Researcher: The target is a bacterial DUF5619 domain-containing protein.

Target sequence: MRTINIKLEGEAVDYRQAAELAKSKAEREMPEAMLIAWNDRQRDIHSPSCLKCEIRNEAGWEIYGRNHGGCLRISVNDDDFVFIYGTL

Starting nanobody, numbered sequentially along the chain: QVQLVESGGGLVQPGGRLRLSCAASGFTFPILHVQWYRQSPGTERELVAAINMMRGTPDYGDSVKGRFTISRDNAKTTVYLEMNSLKPEDTATYYCSAADEYDPYWGRGTQVTVSS

Computed backbone of the complex, before any changes:
């Protein structure tokens, strides 16, 4: 899965700022970008919700993203926020 | 206020059939996906099935492939889990989960009991 790393500096970044940035980036990189999975380390939540545990040293939401058509992983501030995108 | 309400659980004999529903309401942002999870006492929650709400594409846990079918009705904002060839091992509380681009949500669960 291709990874793009984004570093935002300055004021504290929250999930909504990171999500909007990731969405803009994904739409520039592929047509009809679709959010598949995400992780928010600050709130300690992710989507899909119940896949918090590791499976073979990989978080469940990462496995879900890869297995459900994820082709672009956008990391904001060293994985503080992660967004997995695919195409329709 | 976002709500996910499961229904359709009950007691059934092995080899039987049940249909679960997850009715969603109160979402202001598009729903990305809906999943069914289950949990038996003393075990962790297990992913049963998932459906991408934009493509309608399903996915299934290995233990239920070929027996369970997830589907959606966008007009009613409802997701279904058709459970066939039920086994005692399918006995669990079944939970509906959904997320938009900002938050995940959970229903309260519905009990499925498969007893010989």
């Amino acid at each position: 899965m291709r990874t793009i790393n984004i570093k935002l500096e300055g004021e504290a970044v929250d999930y909504r700022q990171a999500a909007e940035l990731a969405k803009s980036k994904a739409e520039r990189e592929m047509p009809e970008a679709m959010l598949i999975a995400w992780n928010d380390r600050q709130r300690d939540i992710h989507s899909p919700s119940c896949l918090k545990c590791e499976i073979r040293n990989e978080a469940g939401w990462e496995i879900y993203g890869r297995n459900h058509g994820g082709c672009l992983r956008i990391s904001v501030n060293d994985d503080d926020f992660v967004f997995i995108y695919g195409t329709l | 206020q976002v709500q996910l309400v499961e229904s359709g659980g009950g007691l059934v004999q092995p080899g039987g059939r049940l249909r679960l529903s997850c009715a969603a309401s109160g979402f202001t942002f598009p729903i990305l996906h809906v999943q069914w999870y289950r949990q038996s006492p003393g075990t962790e929650r297990e992913l049963v099935a998932a459906i991408n709400m934009m493509r309608g594409t399903p996915d299934y846990g290995d233990s239920v492939k070929g027996r369970f079918t997830i589907s959606r009705d966008n007009a009613k904002t409802t997701v279904y889990l058709e459970m066939n060839s039920l086994k005692p091992e399918d006995t669990a509380t079944y939970y509906c989960s959904a997320a938009d681009e900002y938050d995940p949500y959970w229903g309260r669960g519905t009990q499925v009991t498969v007893s010989s």

Modeller: Every structure and binding outcome here is a computed prediction, not a measurement.

Researcher: The binder's Tyr102, in CDR3, lies against the target's Tyr15 and Arg16, and its backbone hydrogen-bonds to Arg43. If Y102F were made, would binding suffer?

Modeller: No, it is predicted to hold about steady. Phenylalanine keeps those contacts, so the hydroxyl seems dispensable. Elsewhere, the binder's Glu44 gains a salt bridge to target Lys52 and its Ser97 a hydrogen bond to target Ser49, without evident benefit. The starting design remains the parent sequence.

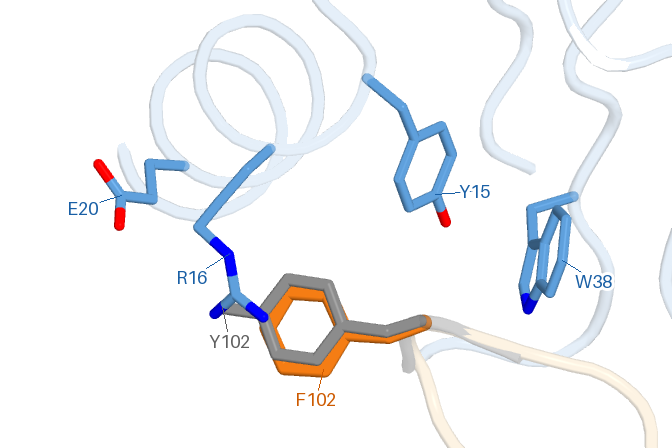
Y102F beside target Tyr15, Arg16, Glu20 and Trp38, with the old side chain gray, the new one orange and the target's residues blue. Dashes in these pictures mark polar contacts in a single prediction; some don't hold up in repeat predictions, and the text doesn't count them.

Researcher: What consequence does Y102V have at that same spot against Tyr15 and Arg16?

Modeller: Predicted binding becomes much weaker, and the binder has no reliable placement. Valine is hydrophobic but short and branched, and probably cannot cover the surface a ring does.

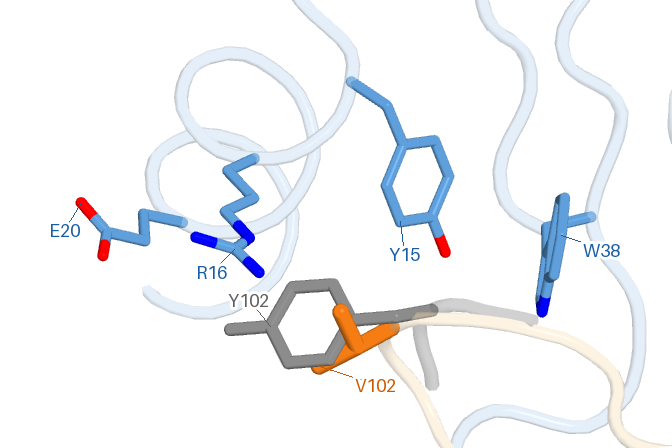
Y102V with target Tyr15, Arg16, Glu20 and Trp38.

Researcher: Identify the impact of Y102D, which puts an acid where the ring meets the target's Arg16.

Modeller: Computed binding strength falls sharply, again with no trustworthy arrangement of the pair. Any attraction to the arginine apparently cannot make up for the lost ring.

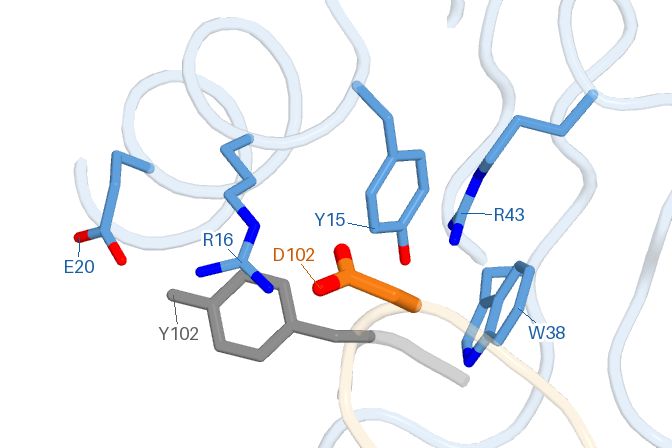
Y102D, laid onto the parent's pose, with target Tyr15, Arg16, Glu20, Trp38 and Arg43.

Researcher: Rate Y102K, a long, positive side chain in place of that ring, for affinity.

Modeller: Negative, the predictions say, though less severely. The binding geometry is uncertain, but a flexible lysine presumably offers no flat packing face, and its charge may sit poorly near the target's Arg16.

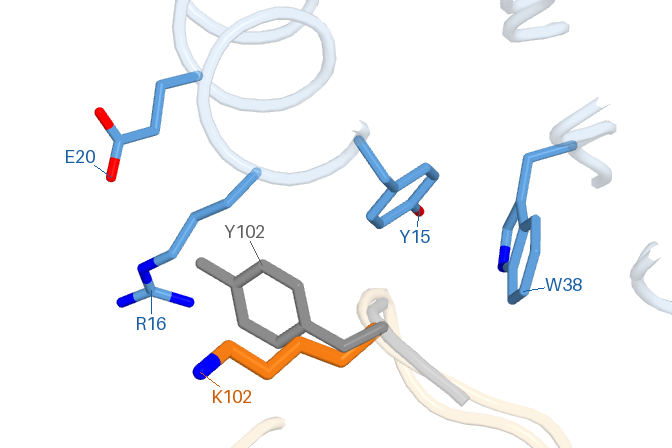
Y102K with target Tyr15, Arg16, Glu20 and Trp38.

Researcher: Would Y102W, a larger ring against Tyr15 and Arg16, make the binder better?

Modeller: Probably not; predicted binding looks about unchanged. Tryptophan keeps the tyrosine's contacts and also reaches the target's Ala19. The site seems to want an aromatic ring without rewarding extra size, and the parent sequence keeps Tyr102.

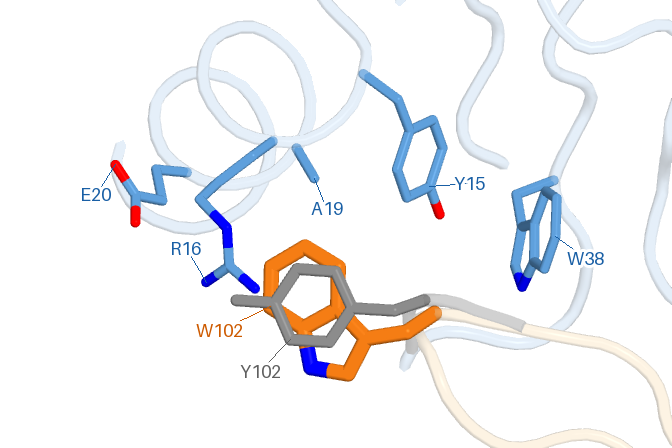
Y102W with target Tyr15, Arg16, Ala19, Glu20 and Trp38.

Researcher: In CDR2, the binder's Asn52 only grazes the target's Met34. If N52F were made, would binding suffer?

Modeller: No, it is expected to improve. Phe52 rests on the target's Met34 and Ile36, greasy strand residues that likely suit a ring better than a polar amide. The binder's His33 trades its hydrogen bond to target Ser47 for bonds to Tyr64 and the Ile36 backbone, and binder Gln35 gains one to the target's Ser49 backbone. N52F joins the parent sequence.

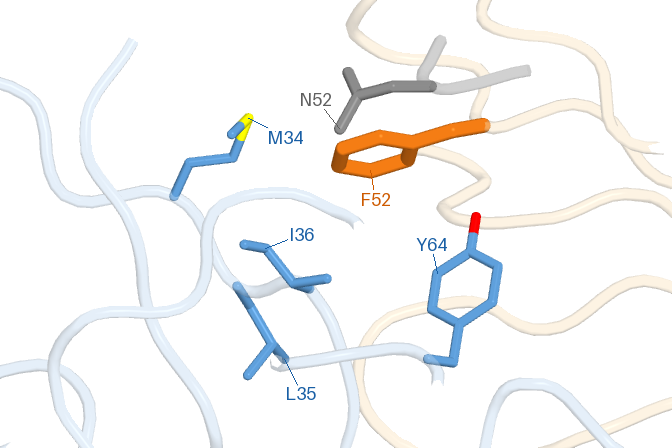
N52F with target Met34, Leu35, Ile36 and Tyr64.

Researcher: What consequence do L32Q, D59H and Y102L have together? The binder's Leu32 touches target Leu35, Asp59 hydrogen-bonds to His68, and Tyr102 now covers Tyr15, Arg16 and Ala19.

Modeller: Modelled binding becomes far weaker, with no dependable pose. Losing the ring at 102 fits the earlier rounds, but the other replacements could contribute, and their shares cannot be separated.

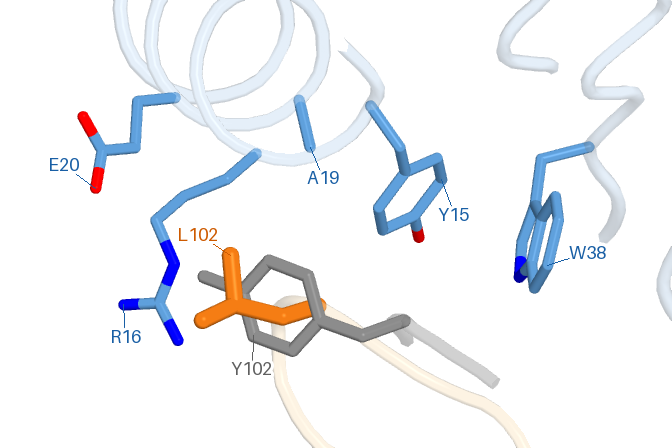
Y102L, one of this round's replacements, with target Tyr15, Arg16, Ala19, Glu20 and Trp38.

Researcher: The binder's Met54, in CDR2, sits against the target's Met34 and Leu88. Identify the impact of M54S.

Modeller: Predicted binding strength decreases. Serine still touches Met34 but no longer reaches Leu88, and the binder's His33 loses its bond to target Tyr64. Reduced hydrophobic contact may explain the cost here. The parent sequence keeps Met54.

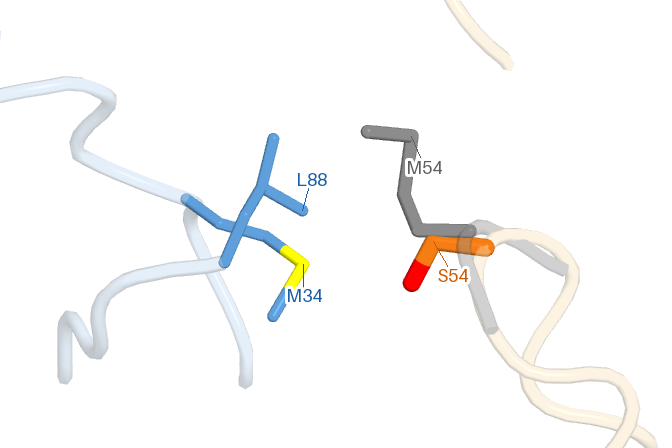
M54S with target Met34 and Leu88.

Researcher: The binder's Gln35, in CDR1, hydrogen-bonds to the target's Ser49 backbone. Rate Q35Y for affinity.

Modeller: Negative, by the prediction. Tyrosine keeps that bond, adds one to target Ser47 and leans on Pro48 and Ser49, while the binder's Leu47 also meets Ser49. These added contacts do not explain the decline, so Gln35 stays without a clear structural reason.

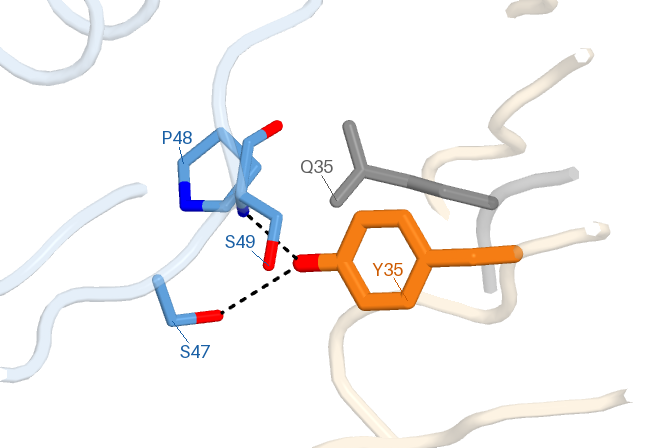
Q35Y with target Ser47, Pro48 and Ser49.

Researcher: Would L32S, T57P and Y102K together make the binder better? Its Leu32 contacts target Leu35, Thr57 just brushes His68, and Tyr102 lies on Tyr15, Arg16 and Ala19.

Modeller: Probably not; predicted binding looks far worse, and no convincing complex emerges. Y102K is already unfavorable alone in the starting design. Shrinking Leu32 or constraining CDR2 with proline may add to that, but neither is isolated.

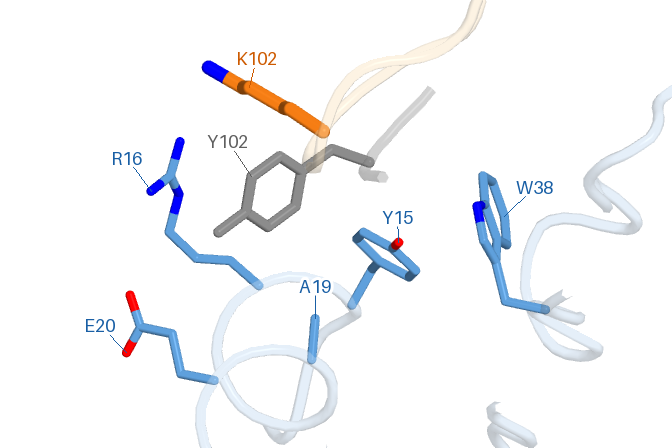
Y102K, one of this round's replacements, with target Tyr15, Arg16, Ala19, Glu20 and Trp38.

Researcher: The binder's His33, in CDR1, nestles against target Ser47, Pro48 and Tyr64, and hydrogen-bonds to Tyr64 and the Ile36 backbone. If H33L were made, would binding suffer?

Modeller: Yes, it is predicted to suffer badly, and the binder's position becomes uncertain. Leucine has neither a flat ring nor side-chain hydrogen-bonding groups, and this site plausibly uses both.

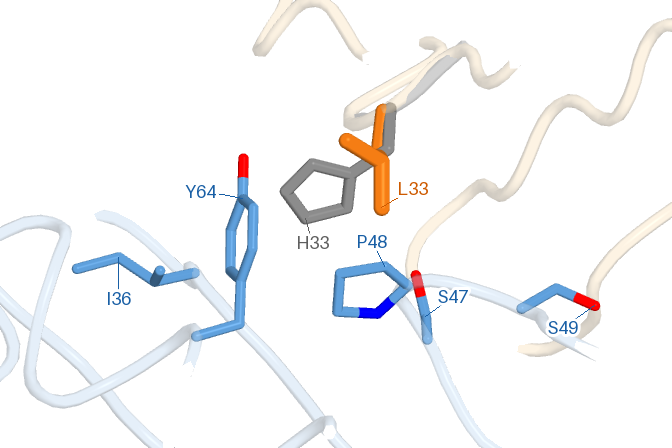
H33L, laid onto the parent's pose, with target Ile36, Ser47, Pro48, Ser49 and Tyr64.

Researcher: What consequence do M54S, Y102F and P104V have together? The binder's Met54 contacts target Met34 and Leu88, Tyr102 covers Tyr15, Arg16 and Ala19, and Pro104, in CDR3, rests on Trp38 and Ile45.

Modeller: Computed binding becomes much stronger, and all three enter the parent sequence. Ser54 touches only Met34. Phe102 keeps Tyr15, Arg16 and the backbone bond to Arg43, and Val104 has the same partners as the proline.

In the binder's framework, Leu47 meets target Ser49 and Asp62 forms a salt bridge with target Lys52, although binder Lys65 brings a like charge near that lysine. Binder His33 loses its bond to target Tyr64.

Since M54S alone looks worse and Y102F looks neutral in the starting design, it is tempting to suppose that valine lets CDR3 settle more comfortably. But P104V is not isolated, so the credit belongs to the combination.

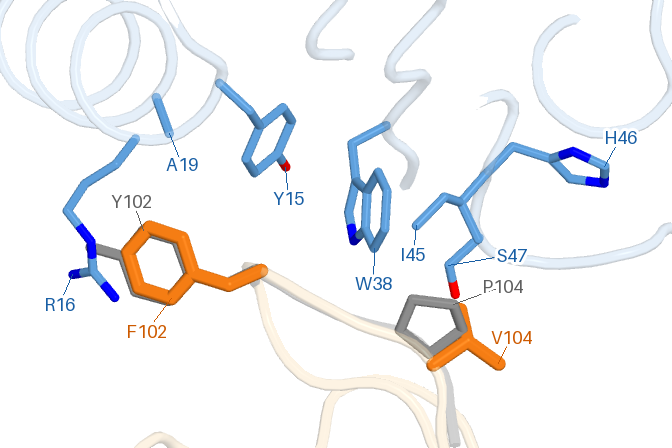
Y102F and P104V with target Tyr15, Arg16, Ala19, Trp38, Ile45, His46 and Ser47.

Researcher: The binder's His33 now bonds to the target's Ile36 backbone and contacts Ser47, Pro48 and Tyr64. Identify the impact of H33N.

Modeller: Predicted binding strength decreases greatly. Asparagine hydrogen-bonds to Ser47 and touches Pro48, but loses Ile36 and Tyr64. Taken with the leucine result, this suggests that neither polarity nor bulk alone can stand in for histidine's polar ring.

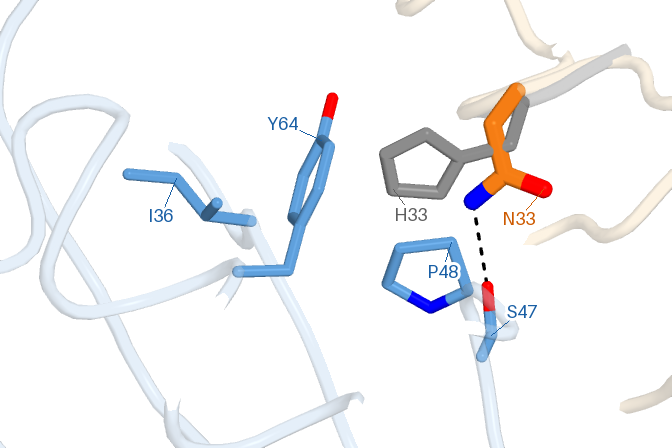
H33N with target Ile36, Ser47, Pro48 and Tyr64.

Researcher: Rate A99V, E101P and D103E together for affinity. In the binder's CDR3, Ala99 skims target Ser47, the Glu101 backbone hydrogen-bonds to Tyr15, and Asp103 forms a salt bridge with Arg43.

Modeller: Strongly negative in the predictions, with no credible docking arrangement. Proline restricts the backbone and lacks an amide hydrogen, which could disturb a loop that binds partly through its backbone. Still, no single replacement can be blamed.

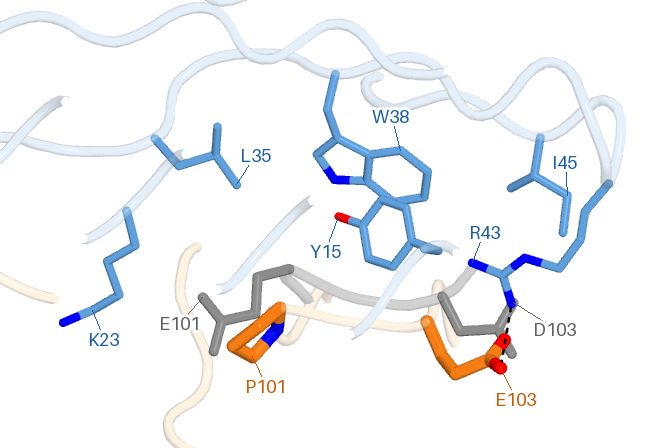
E101P and D103E with target Tyr15, Lys23, Leu35, Trp38, Arg43 and Ile45.

Researcher: Would D103L alone, at that salt bridge to the target's Arg43, make the binder better?

Modeller: Probably not; modelled binding looks far worse. Leucine makes only glancing contact with target Trp38 and Arg43, and the binder's Val104 comes off target Ile45. Binder Lys65 is no longer close to target Lys52, but that is evidently no compensation. The salt bridge likely anchors this part of CDR3.

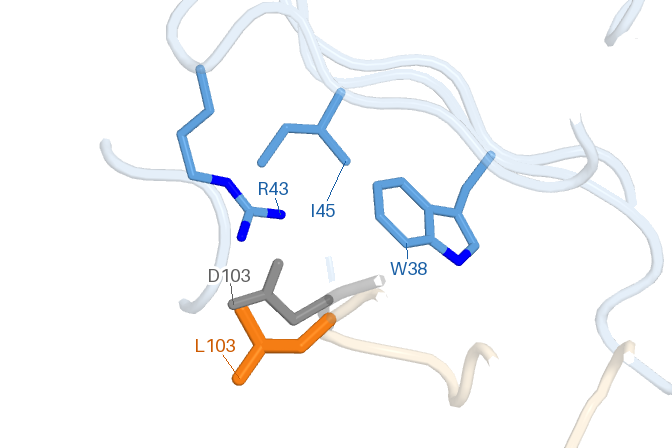
D103L with target Trp38, Arg43 and Ile45.

Researcher: If A99T, D103E and V104P were made, would binding suffer? The binder's Ala99 is scarcely in contact with target Ser47, Asp103 pairs with Arg43, and Val104 sits on Trp38 and Ile45.

Modeller: Yes, it is predicted to suffer greatly. Thr99 touches and hydrogen-bonds to Ser47, Glu103 keeps the salt bridge, and binder His33 regains its bond to target Tyr64. However, Pro104 holds Ile45 without Trp38, and the framework loses Leu47's contact with target Ser49 and both charge interactions with target Lys52. The binder may sit differently, though the responsible replacement is unclear. A salt bridge at 103 is apparently not enough by itself.

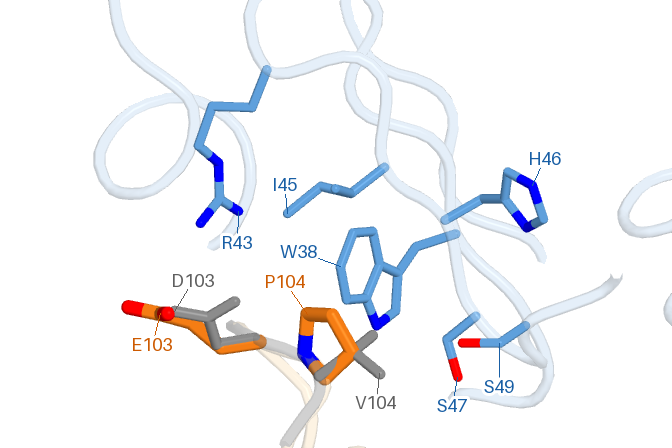
V104P and D103E with target Trp38, Arg43, Ile45, His46, Ser47 and Ser49.

Researcher: Which design comes out best overall?

Modeller: The one carrying N52F, M54S, Y102F and P104V. It is predicted to bind far better than the starting design, with a confidently modelled interface.

Its sequence is: QVQLVESGGGLVQPGGRLRLSCAASGFTFPILHVQWYRQSPGTERELVAAIFMSRGTPDYGDSVKGRFTISRDNAKTTVYLEMNSLKPEDTATYYCSAADEFDVYWGRGTQVTVSS

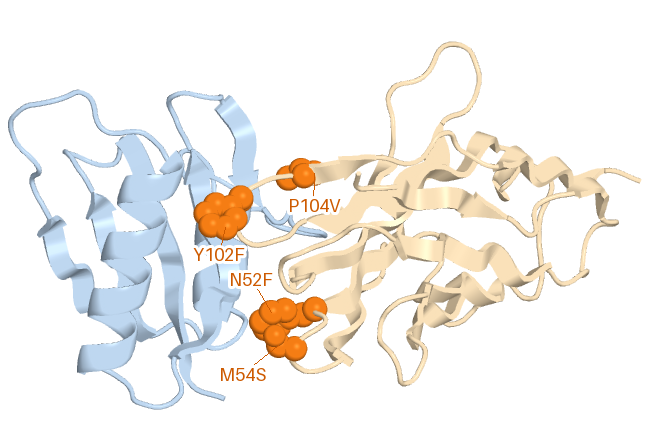
The whole final complex, with the target pale blue, the binder pale orange and the side chains that differ from the start as orange spheres.

Researcher: What does this target want from a binder?

Modeller: In CDR3, the predictions favor an aromatic ring at 102 against the target's Tyr15 and Arg16, and aspartate at 103 for its Arg43. The backbone of binder residues 100 to 102 bonds to target Trp38, Tyr15 and Arg43, so that loop's shape probably matters too.

In the other loops, they favor phenylalanine at 52 on the target's Met34 and Ile36, histidine at 33 among Ile36, Ser47, Pro48 and Tyr64, and glutamine over tyrosine at 35. Val104, on target Trp38 and Ile45, is favored in combination with Ser54 and Phe102, with its own share unknown.

They disfavor the nonaromatic residues tried at 102, leucine or asparagine at 33, leucine at 103 and serine at 54 on its own. Extra contacts are a poor guide by themselves, as both Tyr35 and Trp102 add some with no predicted gain in binding.